# Mutating a minibinder against a putative ResA oxidoreductase

The starting design is a 71-residue minibinder that lays two helices and its N-terminal loop against the target, a putative thiol-disulfide oxidoreductase ResA from a mine drainage metagenome. All structures and binding outcomes here are computed predictions, not measurements.

Target sequence: MKPIAPLLLSAAFVLLAGCSHSASSNAPAHASVGAMEPSWSERTDKGSMLTSSSLLGKPVYVNFFASWCPPCNDEASDIETLSKRYASRGLQVVGVDVMENADKAALFGREHHLTYPLVVDDGTLRDAYQLNGLPVHVFIDADGTVHAIRIGELTKAEMVRNIRAILPSKGHA

Starting design: RRRTDYNNPEDFRRFLERFLDYLEHVRRNRGDLGDDEYRRIYRFFLSQLRRFRGHGDPDEYERLFREYLRR

Predicted starting complex, target first:
Amino acid sequence: MKPIAPLLLSAAFVLLAGCSHSASSNAPAHASVGAMEPSWSERTDKGSMLTSSSLLGKPVYVNFFASWCPPCNDEASDIETLSKRYASRGLQVVGVDVMENADKAALFGREHHLTYPLVVDDGTLRDAYQLNGLPVHVFIDADGTVHAIRIGELTKAEMVRNIRAILPSKGHA
Amino acid sequence: RRRTDYNNPEDFRRFLERFLDYLEHVRRNRGDLGDDEYRRIYRFFLSQLRRFRGHGDPDEYERLFREYLRR
Repeated sequence: MKPIAPLLLSAAFVLLAGCSHSASSNAPAHASVGAMEPSWSERTDKGSMLTSSSLLGKPVYVNFFASWCPPCNDEASDIETLSKRYASRGLQVVGVDVMENADKAALFGREHHLTYPLVVDDGTLRDAYQLNGLPVHVFIDADGTVHAIRIGELTKAEMVRNIRAILPSKGHA
Repeated sequence: RRRTDYNNPEDFRRFLERFLDYLEHVRRNRGDLGDDEYRRIYRFFLSQLRRFRGHGDPDEYERLFREYLRR
């Protein structure tokens, strides 16, 4: 017979844990070129959380898509190729599935063999970027400044130009 | 995966099927839509529909999708 010893913890008292170190949000409600990106926290298609703050310090390429969107599907392999090509330069790619669910995002990721994270937007990013169509491409400097917003399908060459504009200078690390 | 052929009826069918599946998700989870949200959904559809050959009358699609979402 194995003895079971329950430890009873006495309730001491209610502690006021009222330290709001306000990391006050200086982030804008809406995106604009040349300003800080809107703050966001979204679930990936795999259920984990990804936050805009966790990406600070790195250049970010945000791709707004939906699984029903034909040009979004046509671009996906190019974005994956460039995600891998520029990873050693610090590029972070995030796909944002607009107005769909985790199953649709995961299907899109499998169909295109995507290795970068796909987040499922709850409407926050759709509204922050005032989306009226797809795809949309956002290129964010390492300091979180929105460098460019490109509406509609991009060629691979256009993607490369915008990615290179947010990469750190290669000649000096 | 091959690129979308905007002249291929099967590619149009796939686009329409995926968009109708999205509309069903909206219908089940949103209740009655306001005009602004409906216009946003329809605008997204139009931005793609215009690329397909022989897609029919955009105004007819707008009417049908409004009827579908009203259910």

Binder F15, R18, F19 and Y22 from helix 1, with F44 and Q48 from helix 2, gather around target W68. Binder T4, Y6, F15, Q48 and F52 cover nearby target P70, and F44 also lies along the target's L131–L134 loop. Salt bridges join binder R3 and R51 to target E153, binder R18 to target E111, binder D21 to target K104, and binder E37 to target R126.

Each candidate mutates the incumbent, the best binder so far, and is compared with it. Every residue mentioned with a number of 67 or higher belongs to the target, and the rest belong to the binder.

## 1. R18→F

R18→F brings a large predicted loss. The helix 1 arginine rests against target W68, hydrogen-bonds to the S67 backbone and pairs with E111. Phenylalanine can make neither polar interaction, but the candidate cannot be placed reliably on the target, so the cause stays open. The starting design remains the incumbent.

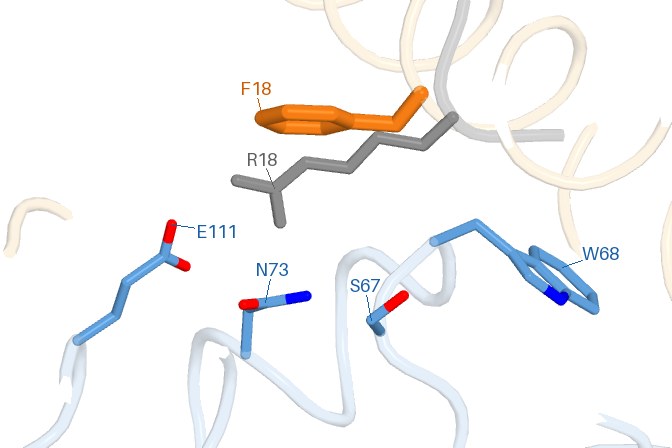
R18→F, with the old side chain in gray, the new one in orange, and target S67, W68, N73 and E111 in blue. In every panel, a dashed line is a polar contact in that particular model; the text follows the consensus of the predictions, so the two can differ.

## 2. Y22→I

With Y22→I, the design is predicted to bind worse, and the mutation is dropped. The helix 1 tyrosine lies against target W68 and M99, whereas isoleucine keeps W68 and trades M99 for E100. A short, branched side chain probably spans the space between tryptophan and methionine less well than a flat ring.

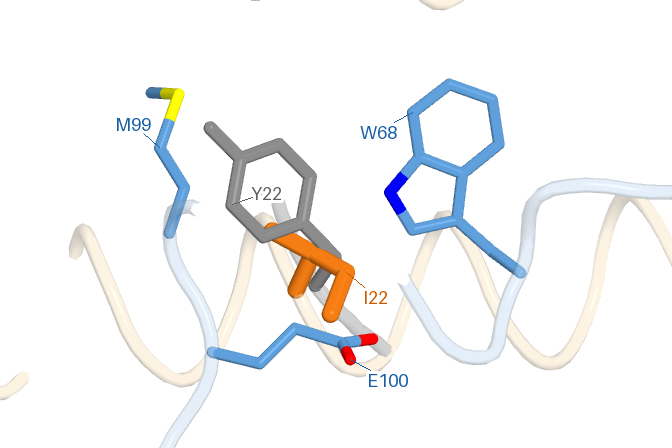
Y22→I beside target W68, M99 and E100.

## 3. F44→L

F44→L gives a predicted gain. In helix 2, leucine keeps the phenylalanine's contacts with target W68, N132, G133 and L134 but lets go of M99 and L131. Meanwhile, binder Y22 acquires a hydrogen bond to the M99 backbone. The smaller hydrophobic side chain may let the helices settle more comfortably against these loops. L44 is carried forward.

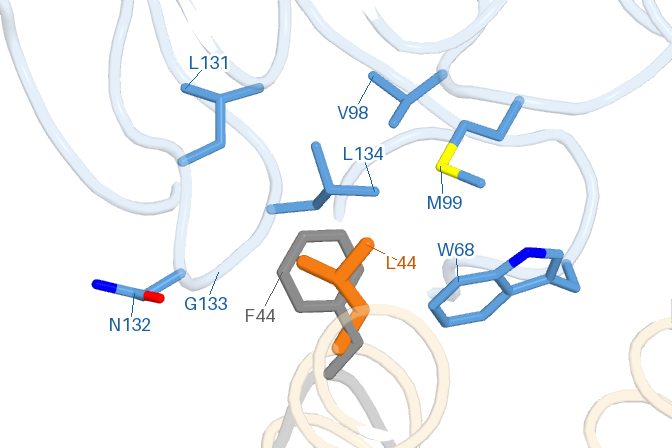
F44→L among target W68, V98, M99 and the L131–L134 loop.

## 4. D21→Y + Y22→V

The pair D21→Y + Y22→V is predicted to bind far worse and is set aside. At binder position 21, simple packing replaces the salt bridge to target K104. V22 still reaches target W68 and E100, but loses both the packing and the backbone hydrogen bond with M99. This echoes the isoleucine in candidate 2, although either mutation could be responsible.

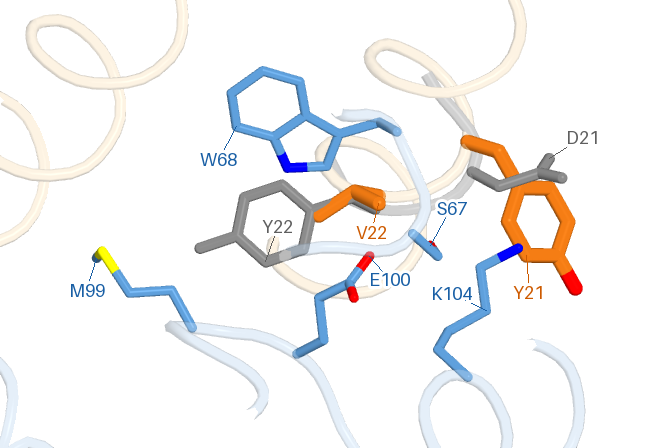
D21→Y + Y22→V with target S67, W68, M99, E100 and K104.

## 5. R18→E

R18→E leaves predicted binding about the same, so the incumbent keeps R18. Glutamate stays against target W68 while giving up the hydrogen bonds to S67 and N73 and the salt bridge to E111. Binder R40 picks up target M99. Since even a charge reversal is tolerated, these polar contacts seem dispensable here, and losing them is unlikely to be the whole explanation for candidate 1.

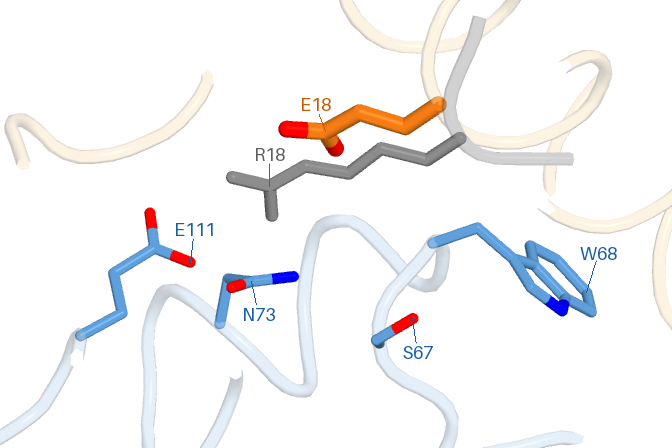
R18→E near target S67, W68, N73 and E111.

## 6. R1→P + F15→W

A large predicted loss follows R1→P + F15→W, and neither is kept. Binder R1 only grazes target H112, and proline makes no lasting contact. In helix 1, F15 bridges target W68 and P70, but tryptophan reaches only P70. The binder shifts, separating target L134 from L44 and breaking its backbone hydrogen bond with Q48. Crowding by the larger ring is a plausible cause, though it is not tested alone.

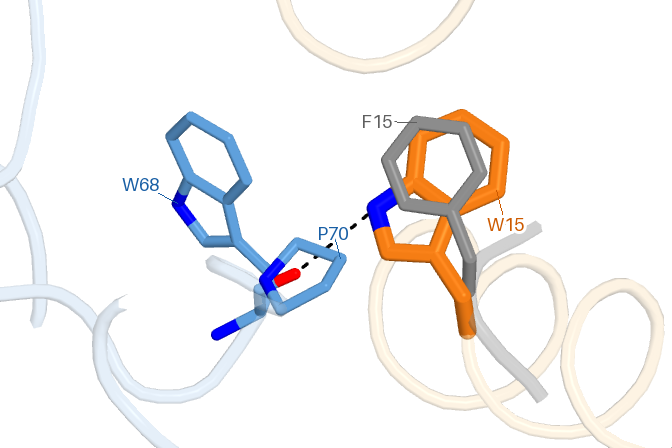
F15→W with target W68 and P70, the old binder overlaid on the new pose.

## 7. Y22→F + S47→Y

Y22→F + S47→Y is predicted to bind better, and both mutations join L44 in the incumbent. F22 preserves the ring's contacts with target W68, M99 and E100, without the hydrogen bond. In helix 2, Y47 lies against target G133 and L134, which serine hardly reaches. Binder R18 loses its salt bridge to target E111. Glycine leaves the backbone open to a flat ring, which may explain the gain, but the two mutations' contributions cannot be separated.

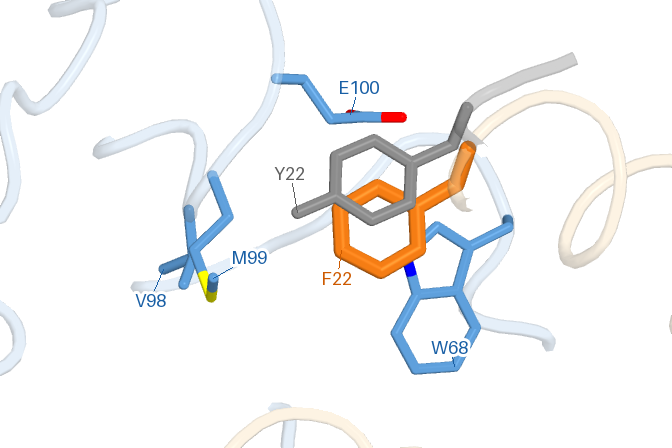
Y22→F against target W68, V98, M99 and E100.

## 8. F15→H

F15→H produces a large predicted loss, so F15 stays. Histidine has no steady hold on the target, where phenylalanine touches both W68 and P70. Binder L44, Y47 and F52 also come away from target N132, L134 and P70, respectively. A smaller, more polar ring apparently suits this nonpolar patch poorly, and the loosening extends to helix 2.

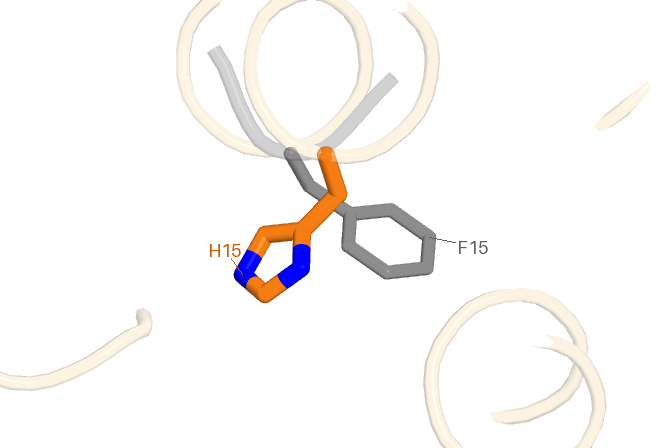
F15→H, with the old binder overlaid on the new pose and no target residue near enough to draw.

## 9. T4→N + F19→L

The candidate carrying T4→N + F19→L is predicted to bind far worse and is discarded. In the incumbent, loop residue T4 sits on target P70 and hydrogen-bonds to D74 through both backbone and side chain, while F19 touches target W68. No dependable arrangement emerges for the mutant complex. Disturbing the threonine's fit may unseat the N-terminal loop, but the leucine could also contribute.

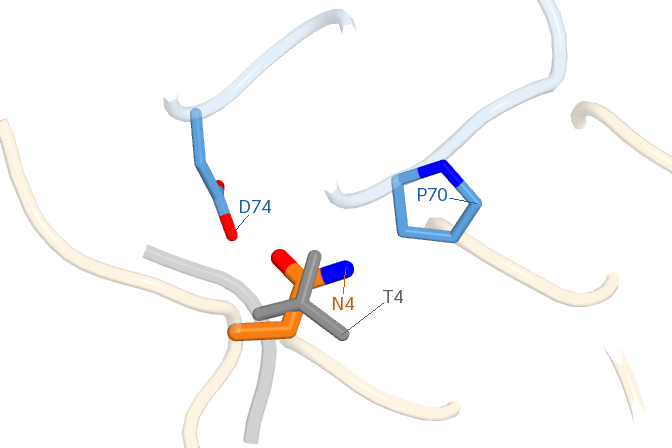
T4→N beside target P70 and D74.

## 10. R30→G

Predicted binding is essentially unchanged by R30→G, and the incumbent stands. This arginine, in the loop between helices 1 and 2, only brushes target M99, and glycine makes no stable contact. Binder R18 regains target E111, while Y47 loses target L134. The side chain at position 30 seems to contribute little in this design.

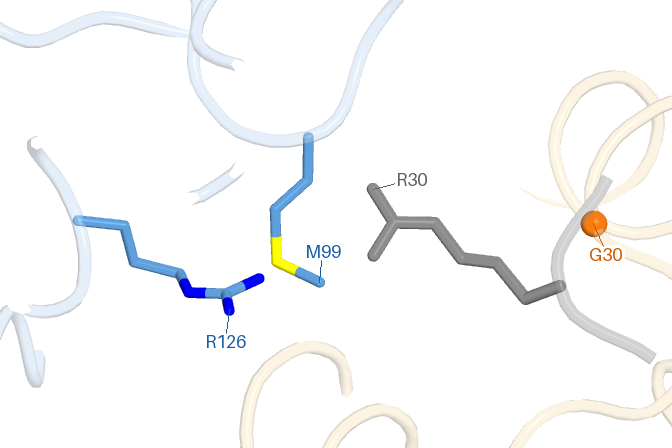
R30→G with target M99 and R126.

## 11. F45→T

For F45→T, the result is a large predicted loss, and F45 is retained. The helix 2 phenylalanine scarcely meets target W68, and threonine actually makes fuller contact. Elsewhere, binder R18 exchanges its hydrogen bond to target N73 for the E111 salt bridge, R40 stops packing against R126, and Y47 leaves G133. The direct contact does not explain the loss; F45 may instead support the binder's own fold.

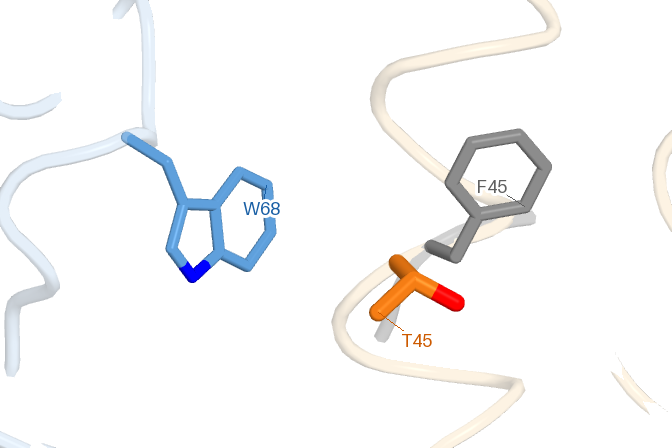
F45→T next to target W68.

## 12. F19→S + F45→Y

Together, F19→S + F45→Y give a large predicted loss and are not adopted. Serine largely withdraws from target W68, while Y45 moves into contact with it. Among other changes, binder R3 loses a salt bridge to target D78, H25 leaves N101, and E37 moves from M99 to R126, close to the like-charged D127. Added polarity may upset the hydrophobic packing around W68, though neither mutation is isolated.

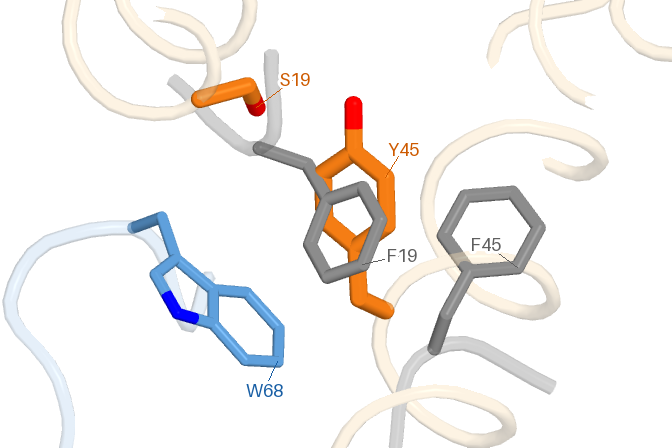
F19→S + F45→Y around target W68.

## 13. Y6→L

The Y6→L candidate is predicted to bind far worse, leaving the incumbent in place. By this stage the loop tyrosine only skims target P70 and P71, yet with leucine the binder finds no reliable position. Such light contacts do not account for the result. One possibility is that Y6 shapes the loop presenting R3 and T4 to the target.

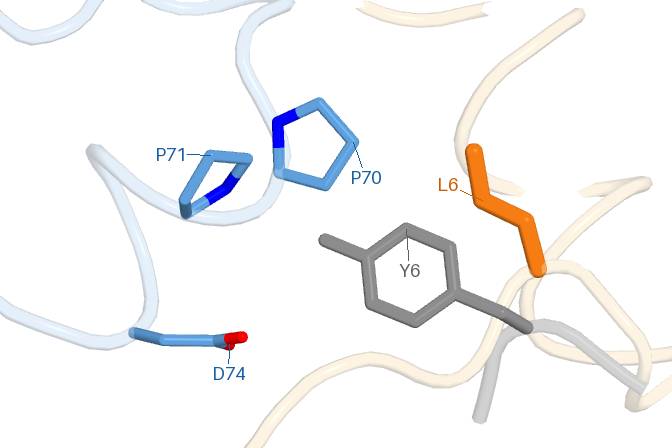
Y6→L near target P70, P71 and D74.

## 14. I41→W + F45→Y

I41→W + F45→Y comes out as a large predicted loss, and both are dropped. In helix 2, I41 touches only target M99, while tryptophan spreads over V98, M99, R126, L131 and L134. Binder E37 and R40 lose their packing against target M99 and R126, respectively. Broader contact need not mean a better fit: the bulky ring may displace its neighbours. Alternatively, the fault may lie with F45→Y, which candidate 12 shares.

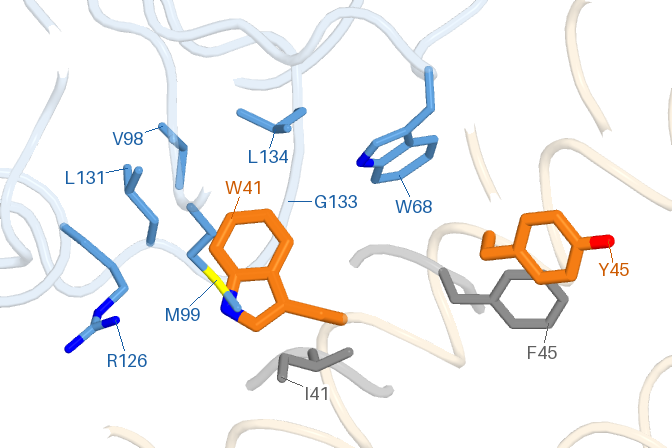
I41→W + F45→Y among target W68, V98, M99, R126, L131, G133 and L134.

## 15. F19→V

F19→V is predicted to bind about as well as the incumbent, which stays. Valine maintains contact with target W68. Binder R30 gains a hydrogen bond to the target D122 backbone and L44 gains V98 and R126, while L44 loses N132, R18 loses N73 and E37 loses M99. Position 19 apparently does not require a ring, which casts more suspicion on T4→N in candidate 9.

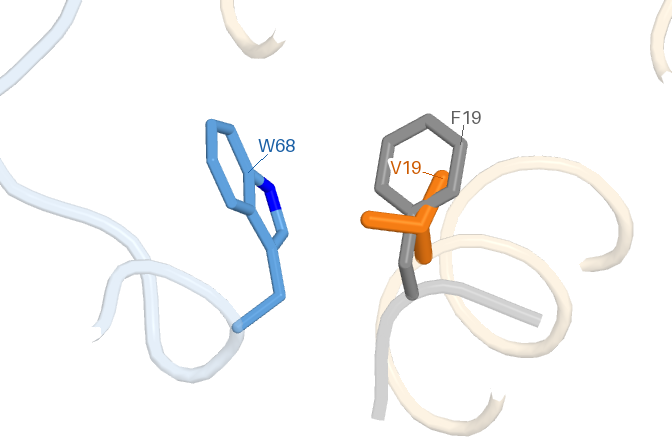
F19→V against target W68.

## 16. L44→N + R51→L

With L44→N + R51→L, the design is predicted to bind worse, so neither is carried forward. Asparagine keeps target W68 and G133 and hydrogen-bonds to the G133 and L134 backbone, but gives up packing against N132 and L134. Further along helix 2, L51 touches target P71 in place of the arginine's salt bridge to E153. The new hydrogen bonds may not repay the cost of burying a polar group, losing the charge pair, or both.

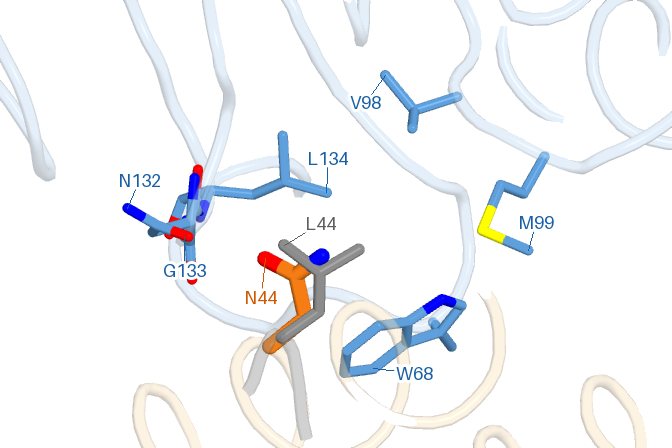
L44→N with target W68, V98, M99, N132, G133 and L134.

## 17. F19→W

F19→W yields a predicted gain and enters the incumbent. Like phenylalanine, tryptophan lies against target W68. Binder H25 and R30 gain hydrogen bonds to the backbones of target M99 and D122, and L44 reaches L131, while R18 loses N73 and E37 loses M99. Because the smaller valine is neutral, size alone is an unlikely explanation; the indole may seat helix 1 in a way that helps its neighbours.

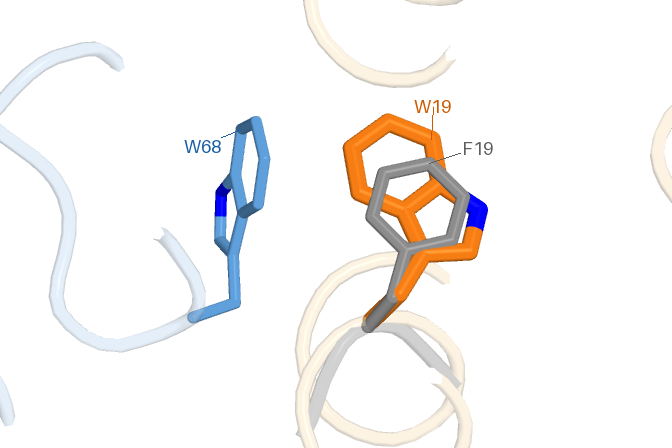
F19→W beside target W68.

## What the target wants from a binder

The best design carries F19→W + Y22→F + F44→L + S47→Y. It is predicted to bind far better than the starting design, and its interface is modelled with confidence.

Final design: RRRTDYNNPEDFRRFLERWLDFLEHVRRNRGDLGDDEYRRIYRLFLYQLRRFRGHGDPDEYERLFREYLRR

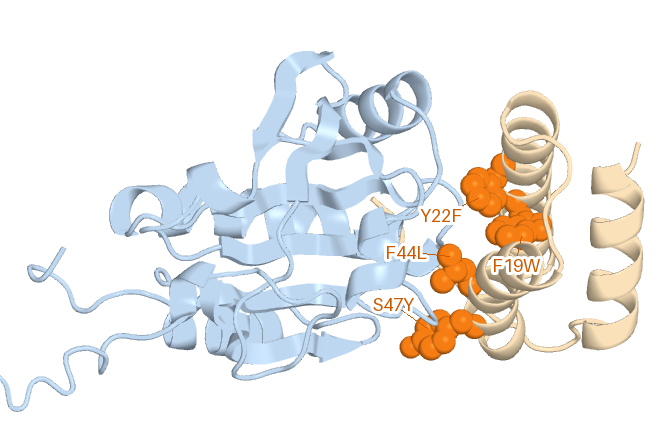
The whole final complex, with the target in pale blue, the binder in pale orange and the side chains that differ from the start as orange spheres.

The predictions favor a well-fitted hydrophobic surface around target W68 and P70. On the binder, that means phenylalanine at 15, a nonpolar residue at 19 with tryptophan the best tried, and an aromatic ring at 22 that reaches target M99. Along the target's L131–L134 loop, they prefer leucine to phenylalanine at 44, and they favor Y47 when introduced with F22.

The best design also retains polar links from binder T4 to target D74, Q48 to the L134 backbone, D21 to K104 and R51 to E153, though none is tested alone. The charge at binder position 18 and the side chain at 30 appear to matter less.

The predictions argue against phenylalanine at 18, histidine at 15 and short branched residues at 22, with less direct evidence against tryptophan at 15 or 41 and polar residues at 19 or 44. They also favor keeping binder Y6 and F45, where substitutions bring large predicted losses despite little direct contact with the target.